Engineer: An arginine on a short helix sits amid aromatic side chains at this site on a cold-shock protein from Pseudomonadota. The target sequence is: MFAGIEPEPVIEEEPVDQQPQSDKPVGANNGVVKWFSTDKGYGFIQDDDGSEVFVHFRSIVGEGRRILREGQNVTFDVVTSDKGPQADNVRGA

The starting antibody Fv is: VH: EVQLQQSGAELVKPGASVKLSCKASGYTFTDSEMHWVKQRPGQGLEWIGLIYPEFGATYYNEKFKTRATLTVDKSSSTAYMQLSSLTSEDSAVYYCAREYFSSTGFYFDVWGTGTTVTVSS VL: QIVLTQSPALMAASPGEKVTITCSVSSSVSGSFLHWYQQKSETSPKPWIYGASNLASGVPIRFSGSGSGTSYSLTISSLEAEDAATYYCQQTGYLPLTFGGGTKLEIK

This is the structural model for those sequences.
């Protein structure tokens, strides 16, 4: 089965799809993990544009209990919600 | 003891909206995610979405994203789901459920009492 | 999204028999995110087995869970009448969260 849809600055084929491991292009946003609670499975990314973006472990690409470390560089997509920006497709950079 | 008490049965007309409530007790409301699940009569369980009460972050199943709105009131430890543009396909029991976070897994350890919604003309 | 396929959808068995219900997962998930719920008529689902193999509080030891990757099962070593229910598997590792279609277990 094959992958999701995203506009992107890098050269990639547009996938069609839904997998537990993302075939989506690397996200257009860059940031640094401000903090991440391994006990709660969430944290915040400081986006390079100055905003803070909520990240849940399920939005991190990978398997199992996906975690981030304070200070880790990441790429991601931003999904806007009523409560502010949320991260998706989060990868270590 | 952890409990999720849901609001009473709803009888509504097609095209209307409904707002269901789920009052939590016995734990710190902001420490856990709250999920909503649909079950049509005689059918299986369908995940609607989740909300994290501390920050109000939400994730929705795409099937419900345009019609469902999840909110919380932290001061009353109550989660809400509003569902709009109702059709007969929305006639179901709706559950809230707490997701327990542990080193051995993330599962729904407490389910609400369920709210029956009946959509009829 | 991850599809969970339960088999069988409906079964009947006699008290004392061994019962096995399966959950096939369309893409591999960690067992720590694979769970089972029991639901009896007119009641809310109850956690039954979590993290593939851990019994929830109050679940009789005749129940067990096993599996990994794309194949999981729930087993009752010796069926009792009170076990008549519908059993659902669930994965919580990836969005959207998904449930299996259920296995309705009846007593002959």
């Amino acid at each position: 089965m094959f992958a999701g849809i995203e506009p992107e600055p890098v050269i990639e084929e547009e996938p069609v799809d839904q997998q537990p491991q993302s075939d989506k292009p690397v996200g257009a946003n860059n940031g640094v993990v401000k903090w991440f609670s391994t006990d709660k499975g969430y944290g915040f990314i400081q986006d390079d544009d100055g905003s803070e973006v909520f990240v849940h472990f399920r939005s991190i690409v990978g398997e199992g209990r996906r975690i981030l470390r304070e200070g880790q560089n990441v790429t991601f997509d931003v999904v806007t919600s009523d409560k502010g920006p949320q991260a998706d497709n989060v990868r270590g950079a | 003891e952890v409990q999720l008490q849901q609001s009473g049965a709803e009888l509504v007309k097609p095209g209307a909206s409904v707002k269901l409530s789920c009052k939590a007790s016995g734990y710190t409301f902001t420490d856990s995610e709250m999920h909503w699940v649909k079950q049509r009569p005689g059918q299986g369980l369908e995940w609607i979405g989740l909300i994290y009460p501390e920050f109000g972050a939400t994730y929705y199943n795409e099937k419900f994203k345009t019609r469902a709105t999840l909110t919380v009131d932290k001061s009353s430890s109550t989660a809400y789901m509003q569902l709009s543009s109702l059709t007969s396909e929305d006639s179901a029991v709706y559950y809230c459920a707490r997701e327990y976070f542990s080193s051995t897994g993330f599962y729904f350890d407490v389910w609400g009492t369920g709210t029956t919604v009946t959509v009829s003309s | 999204q991850i599809v969970l396929t339960q088999s069988p959808a409906l079964m009947a068995a006699s008290p004392g028999e061994k019962v096995t219900i399966t959950c096939s997962v369309s893409s591999s998930v960690s067992g720590s995110f694979l769970h089972w719920y029991q639901q009896k008529s007119e009641t809310s689902p109850k956690p039954w087995i979590y993290g593939a193999s851990n019994l929830a509080s109050g679940v009789p030891i005749r129940f067990s869970g096993s599996g990994s990757g794309t194949s999981y099962s729930l087993t009752i070593s010796s069926l009792e009448a009170e076990d008549a229910a519908t059993y659902y598997c669930q994965q919580t590792g990836y969005l959207p969260l998904t449930f299996g279609g259920g296995t309705k277990l009846e007593i002959k």

Analyst: That is Arg58. Antibody residues carry VH or VL, unlabelled residues are the target's, and numbering is sequential along each chain. All structures and binding effects here are computed, not measured.

Engineer: Does VH glycine 56 to proline make a stronger binder than the starting parent?

Analyst: No, it is predicted to be equivalent. Proline rests against Lys83, which glycine only grazes, but the pose shifts and contacts with Arg65 are lost, perhaps cancelling the gain. Glycine stays.

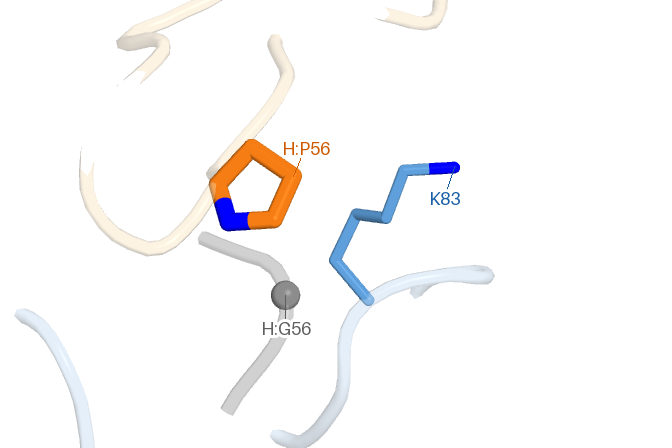
VH glycine 56 to proline beside Lys83, with the old side chain gray, the new one orange and target residues blue. Dashes in these pictures mark polar contacts in a single prediction; the text goes by what most predictions agree on, which may be fewer bonds.

Engineer: Would VH leucine 50 to tyrosine hurt binding?

Analyst: Yes, it's predicted to hurt, so leucine stays. This CDR-H2 position lies at the edge of Arg58. A ring may crowd it, but the design has no reliable pose to confirm that.

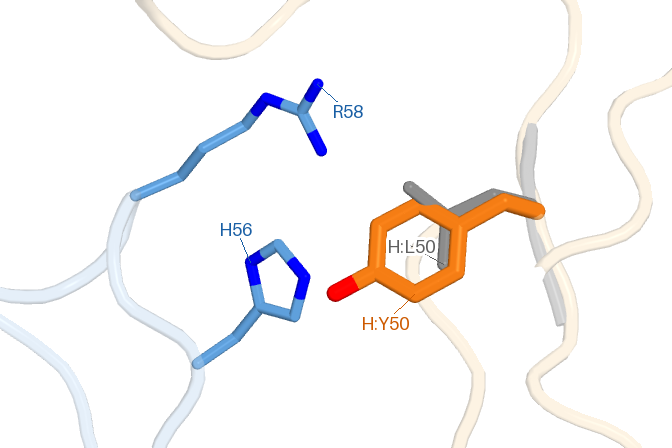
VH leucine 50 to tyrosine, overlaid on the parent's pose near His56 and Arg58.

Engineer: Is VH glutamate 33 to leucine expected to increase affinity?

Analyst: No; a decrease is expected. The CDR-H1 glutamate hydrogen-bonds to His56 and forms a salt bridge with Arg58. Leucine's placement is uncertain, but its side chain can do neither, which probably explains the loss.

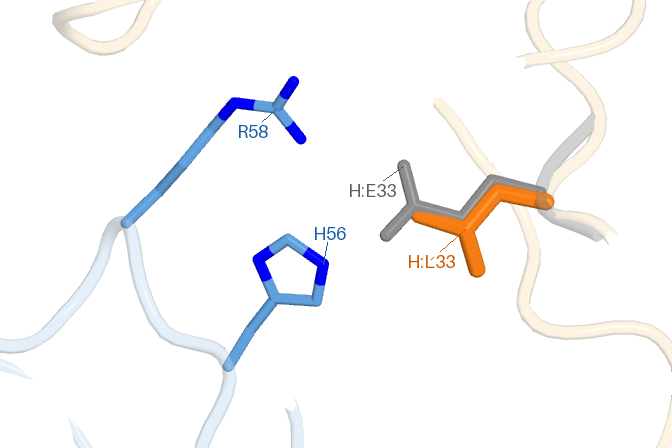
VH glutamate 33 to leucine, overlaid on the parent's pose near His56 and Arg58.

Engineer: Is the VH alanine 57 to isoleucine design a stronger binder than the parent?

Analyst: Yes, stronger in the prediction, and it becomes the parent. Both side chains meet Phe54 on a target strand, and isoleucine plausibly covers more of the ring. The pose also shifts, with VH Tyr59 leaving His56 and replacing VH Thr58 as Gln86's hydrogen-bond partner.

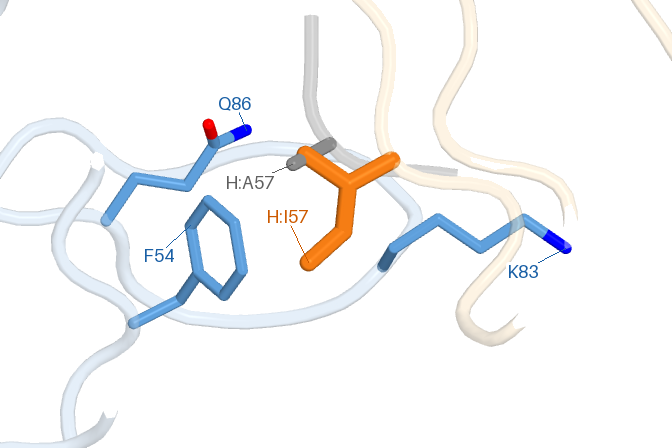
VH alanine 57 to isoleucine, with Phe54, Lys83 and Gln86.

Engineer: Would VL serine 30 to asparagine hurt how the antibody sticks?

Analyst: No, no real effect is predicted. Asparagine brings this CDR-L1 position into closer contact with Gly64, and VL Ser27 reaches Gln19 in a shifted pose. Neither contact seems to add much, so serine stays.

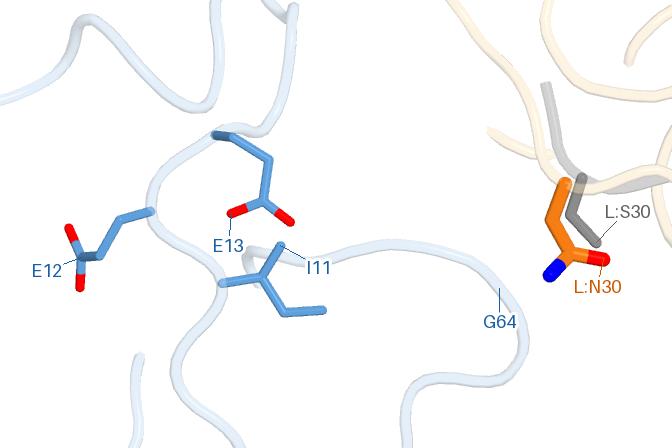
VL serine 30 to asparagine, with Ile11, Glu12, Glu13 and Gly64.

Engineer: Is VL leucine 95 to tryptophan expected to raise affinity?

Analyst: Yes, an increase is expected, and the replacement carries forward. Leucine in CDR-L3 lies against Arg58. Tryptophan keeps that contact, reaches His56 and hydrogen-bonds to Ser59, suggesting that a broad ring with a donor suits this polar patch.

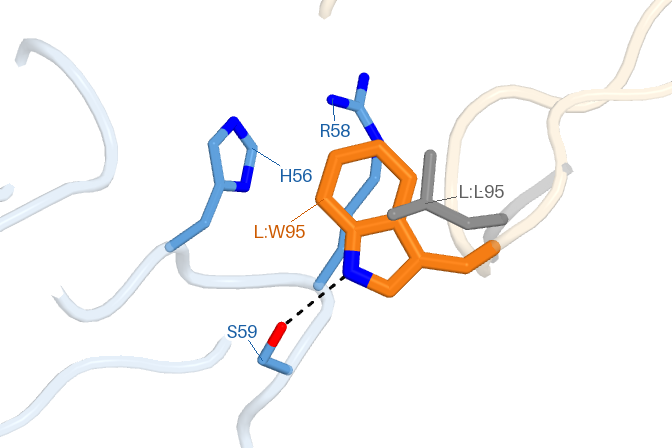
VL leucine 95 to tryptophan, with His56, Arg58 and Ser59.

Engineer: Does VL phenylalanine 33 to serine give a stronger binder?

Analyst: No, it is predicted to be far weaker. The parent's ring nestles against Phe57, Gly64 and Arg65. No dependable pose emerges for serine, but it is probably too small and polar to cover that surface.

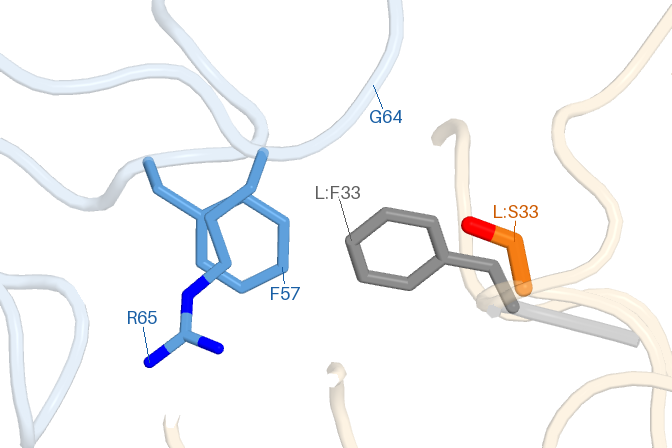
VL phenylalanine 33 to serine, overlaid on the parent's pose near Phe57, Gly64 and Arg65.

Engineer: Would VH phenylalanine 106 to leucine hurt binding?

Analyst: Yes, it's predicted to hurt. This CDR-H3 ring spans Phe57 and Arg65, whereas leucine reaches only Phe57, and VH Ser103 loses a backbone hydrogen bond with Arg65. Hydrophobicity alone seems insufficient, so phenylalanine stays.

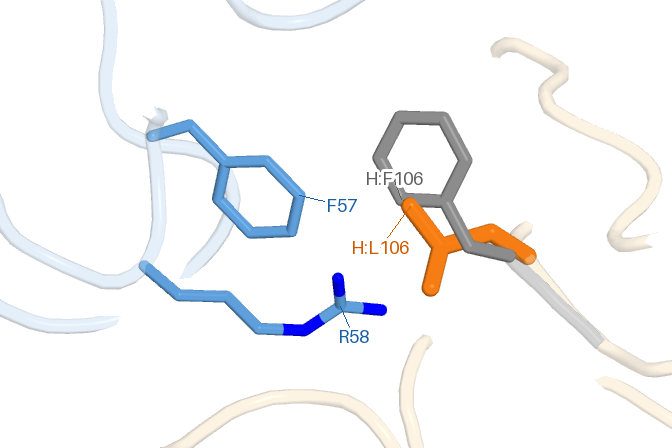
VH phenylalanine 106 to leucine near Phe57 and Arg58, with the parent overlaid on the new pose.

Engineer: Is VH serine 103 to aspartate expected to increase affinity?

Analyst: Yes, an increase is expected, making this the parent. The contacts don't explain it, since a backbone hydrogen bond with Arg65 gives way to a glancing touch. Longer-range attraction between the carboxylate and that arginine is one possibility.

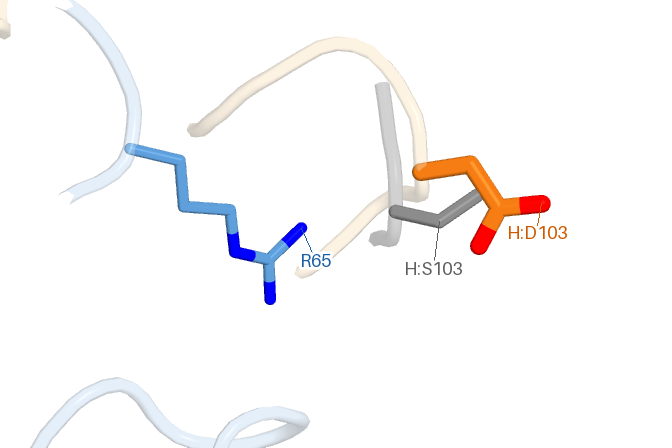
VH serine 103 to aspartate beside Arg65.

Engineer: Is the VH tyrosine 59 to asparagine design a stronger binder?

Analyst: No, it is modelled as equivalent, and tyrosine stays. The ring's packing against Phe54 and His56 disappears, and asparagine only brushes Gln86. New contacts from VH Ile57 and VH Thr58 to Gln86 may compensate.

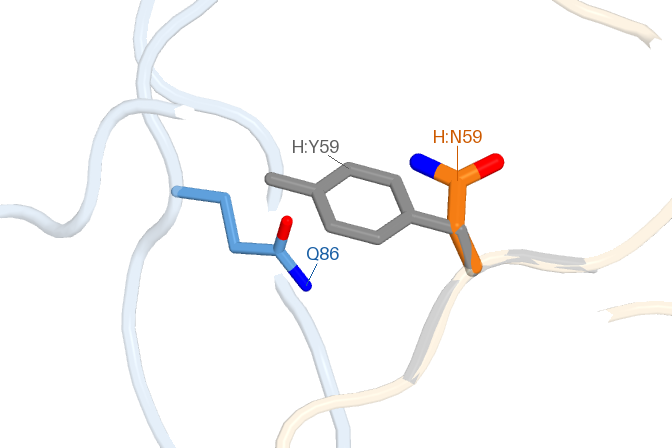
VH tyrosine 59 to asparagine near Gln86, with the parent overlaid on the new pose.

Engineer: Would VL serine 30 to aspartate weaken binding?

Analyst: No, little effect is expected, and the parent stands. Like asparagine, aspartate settles against Gly64, though here VH Ser102 and VH Phe106 lose contact with Arg65. The position appears tolerant of small polar residues.

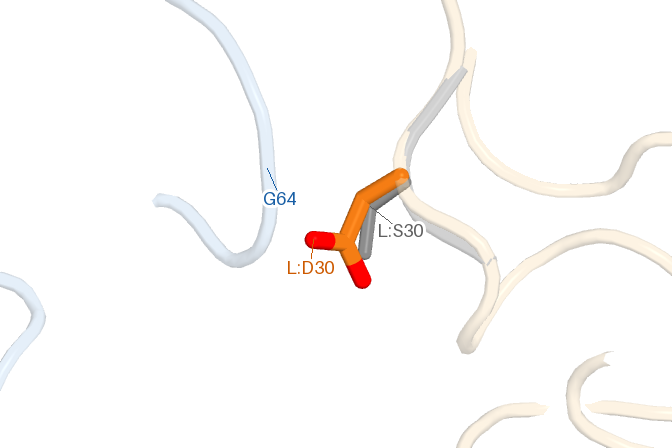
VL serine 30 to aspartate near Gly64, with the parent overlaid on the new pose.

Engineer: Is VH glutamate 99 to tryptophan expected to improve affinity?

Analyst: No; a large decrease is expected. The salt bridge from CDR-H3 to Arg58 vanishes, and tryptophan meets Phe57 while VH Phe106 loses it. The design apparently sacrifices a charge pair merely to exchange one ring contact for another.

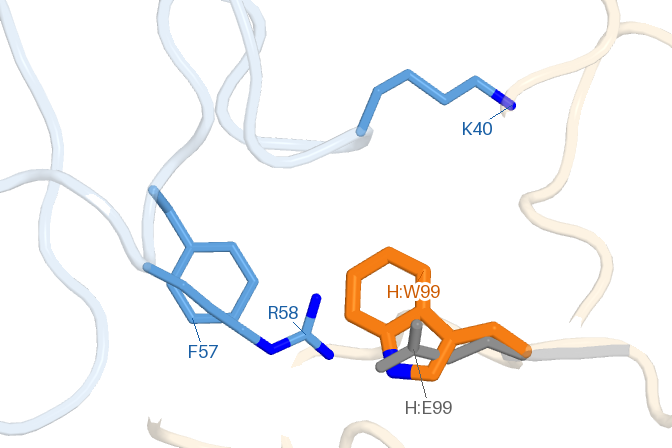
VH glutamate 99 to tryptophan near Lys40, Phe57 and Arg58, with the parent overlaid on the new pose.

Engineer: Does returning VL tryptophan 95 to leucine make a stronger binder?

Analyst: No, a far weaker one is predicted. Leucine still touches Arg58 but gives up the His56 packing and the Ser59 hydrogen bond. That supports the earlier reading of tryptophan, which stays.

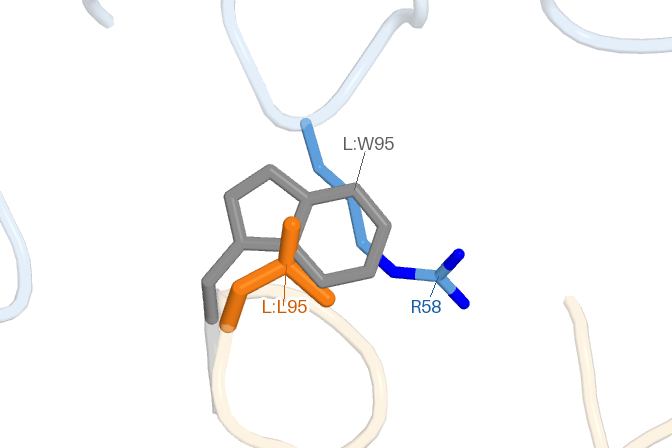
VL tryptophan 95 to leucine near Arg58, with the parent overlaid on the new pose.

Engineer: Would VH tyrosine 52 to valine hurt binding?

Analyst: No, it's actually predicted to help greatly, and it carries forward. Valine keeps this CDR-H2 position against Tyr42 but drops tyrosine's hydrogen bond to it. Meanwhile VH Phe101 trades Lys40 for Arg65, which VH Phe106 releases. A smaller residue may let the loops settle better, though the contacts don't explain so large a gain.

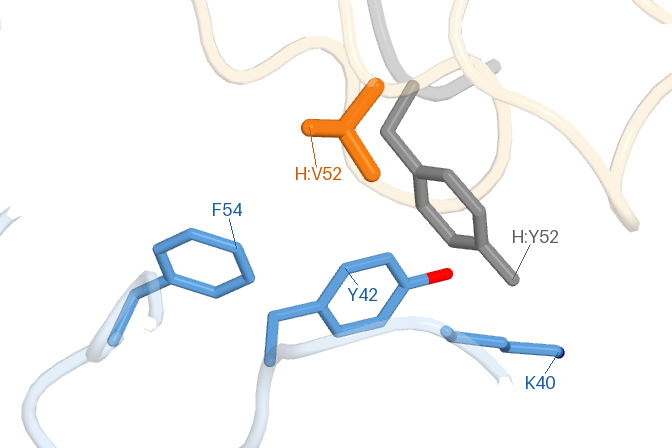
VH tyrosine 52 to valine, with Lys40, Tyr42 and Phe54.

Engineer: Is VH phenylalanine 101 to leucine expected to increase affinity?

Analyst: No; a large decrease is expected. Phenylalanine lies against Asp39 and Arg65, while leucine meets Lys40, Phe57 and Arg65 in a shifted pose. The salt bridge between VH Glu99 and Arg58 breaks, which may be the main cost.

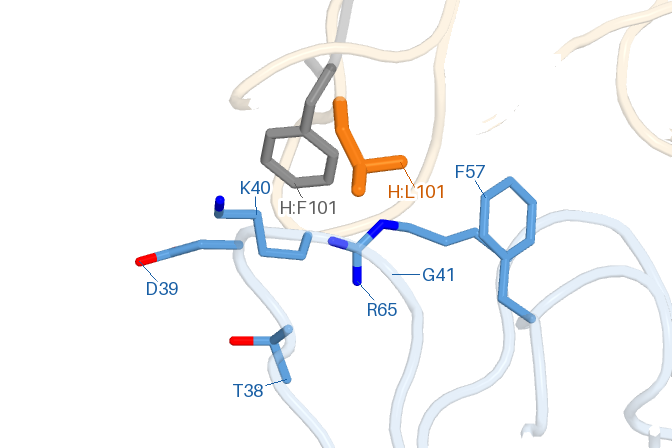
VH phenylalanine 101 to leucine, with Asp39, Lys40, Phe57 and Arg65 among the surrounding residues.

Engineer: Which design is best overall?

Analyst: The one combining VH Val52, VH Ile57, VH Asp103 and VL Trp95. It is predicted to bind far better than the start, with a confidently modelled interface. Its sequence is: VH: EVQLQQSGAELVKPGASVKLSCKASGYTFTDSEMHWVKQRPGQGLEWIGLIVPEFGITYYNEKFKTRATLTVDKSSSTAYMQLSSLTSEDSAVYYCAREYFSDTGFYFDVWGTGTTVTVSS VL: QIVLTQSPALMAASPGEKVTITCSVSSSVSGSFLHWYQQKSETSPKPWIYGASNLASGVPIRFSGSGSGTSYSLTISSLEAEDAATYYCQQTGYWPLTFGGGTKLEIK

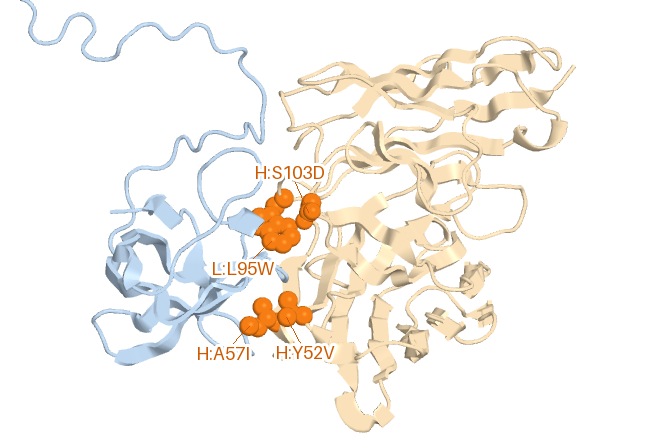
The final complex, with the target pale blue, the antibody pale orange and side chains that differ from the start as orange spheres.

Engineer: What does this target want from a binder?

Analyst: The predictions favor acidic partners around His56 and Arg58. In the final design, VH Glu33 hydrogen-bonds to the histidine and VH Glu99 pairs with the arginine, while the broad ring of VL Trp95 covers both and bonds to Ser59. Around Phe57 and Arg65, they favor phenylalanine at VL 33, VH 101 and VH 106, with aspartate nearby at VH 103. Against the strand aromatics Tyr42 and Phe54, they favor branched aliphatic side chains at VH 52 and VH 57.

The replacements at VH 56, VH 59 and VL 30 make little predicted difference. The predictions argue against exchanging either glutamate for a hydrophobic residue, putting tyrosine at VH 50, or shrinking VL Trp95 or those three phenylalanines.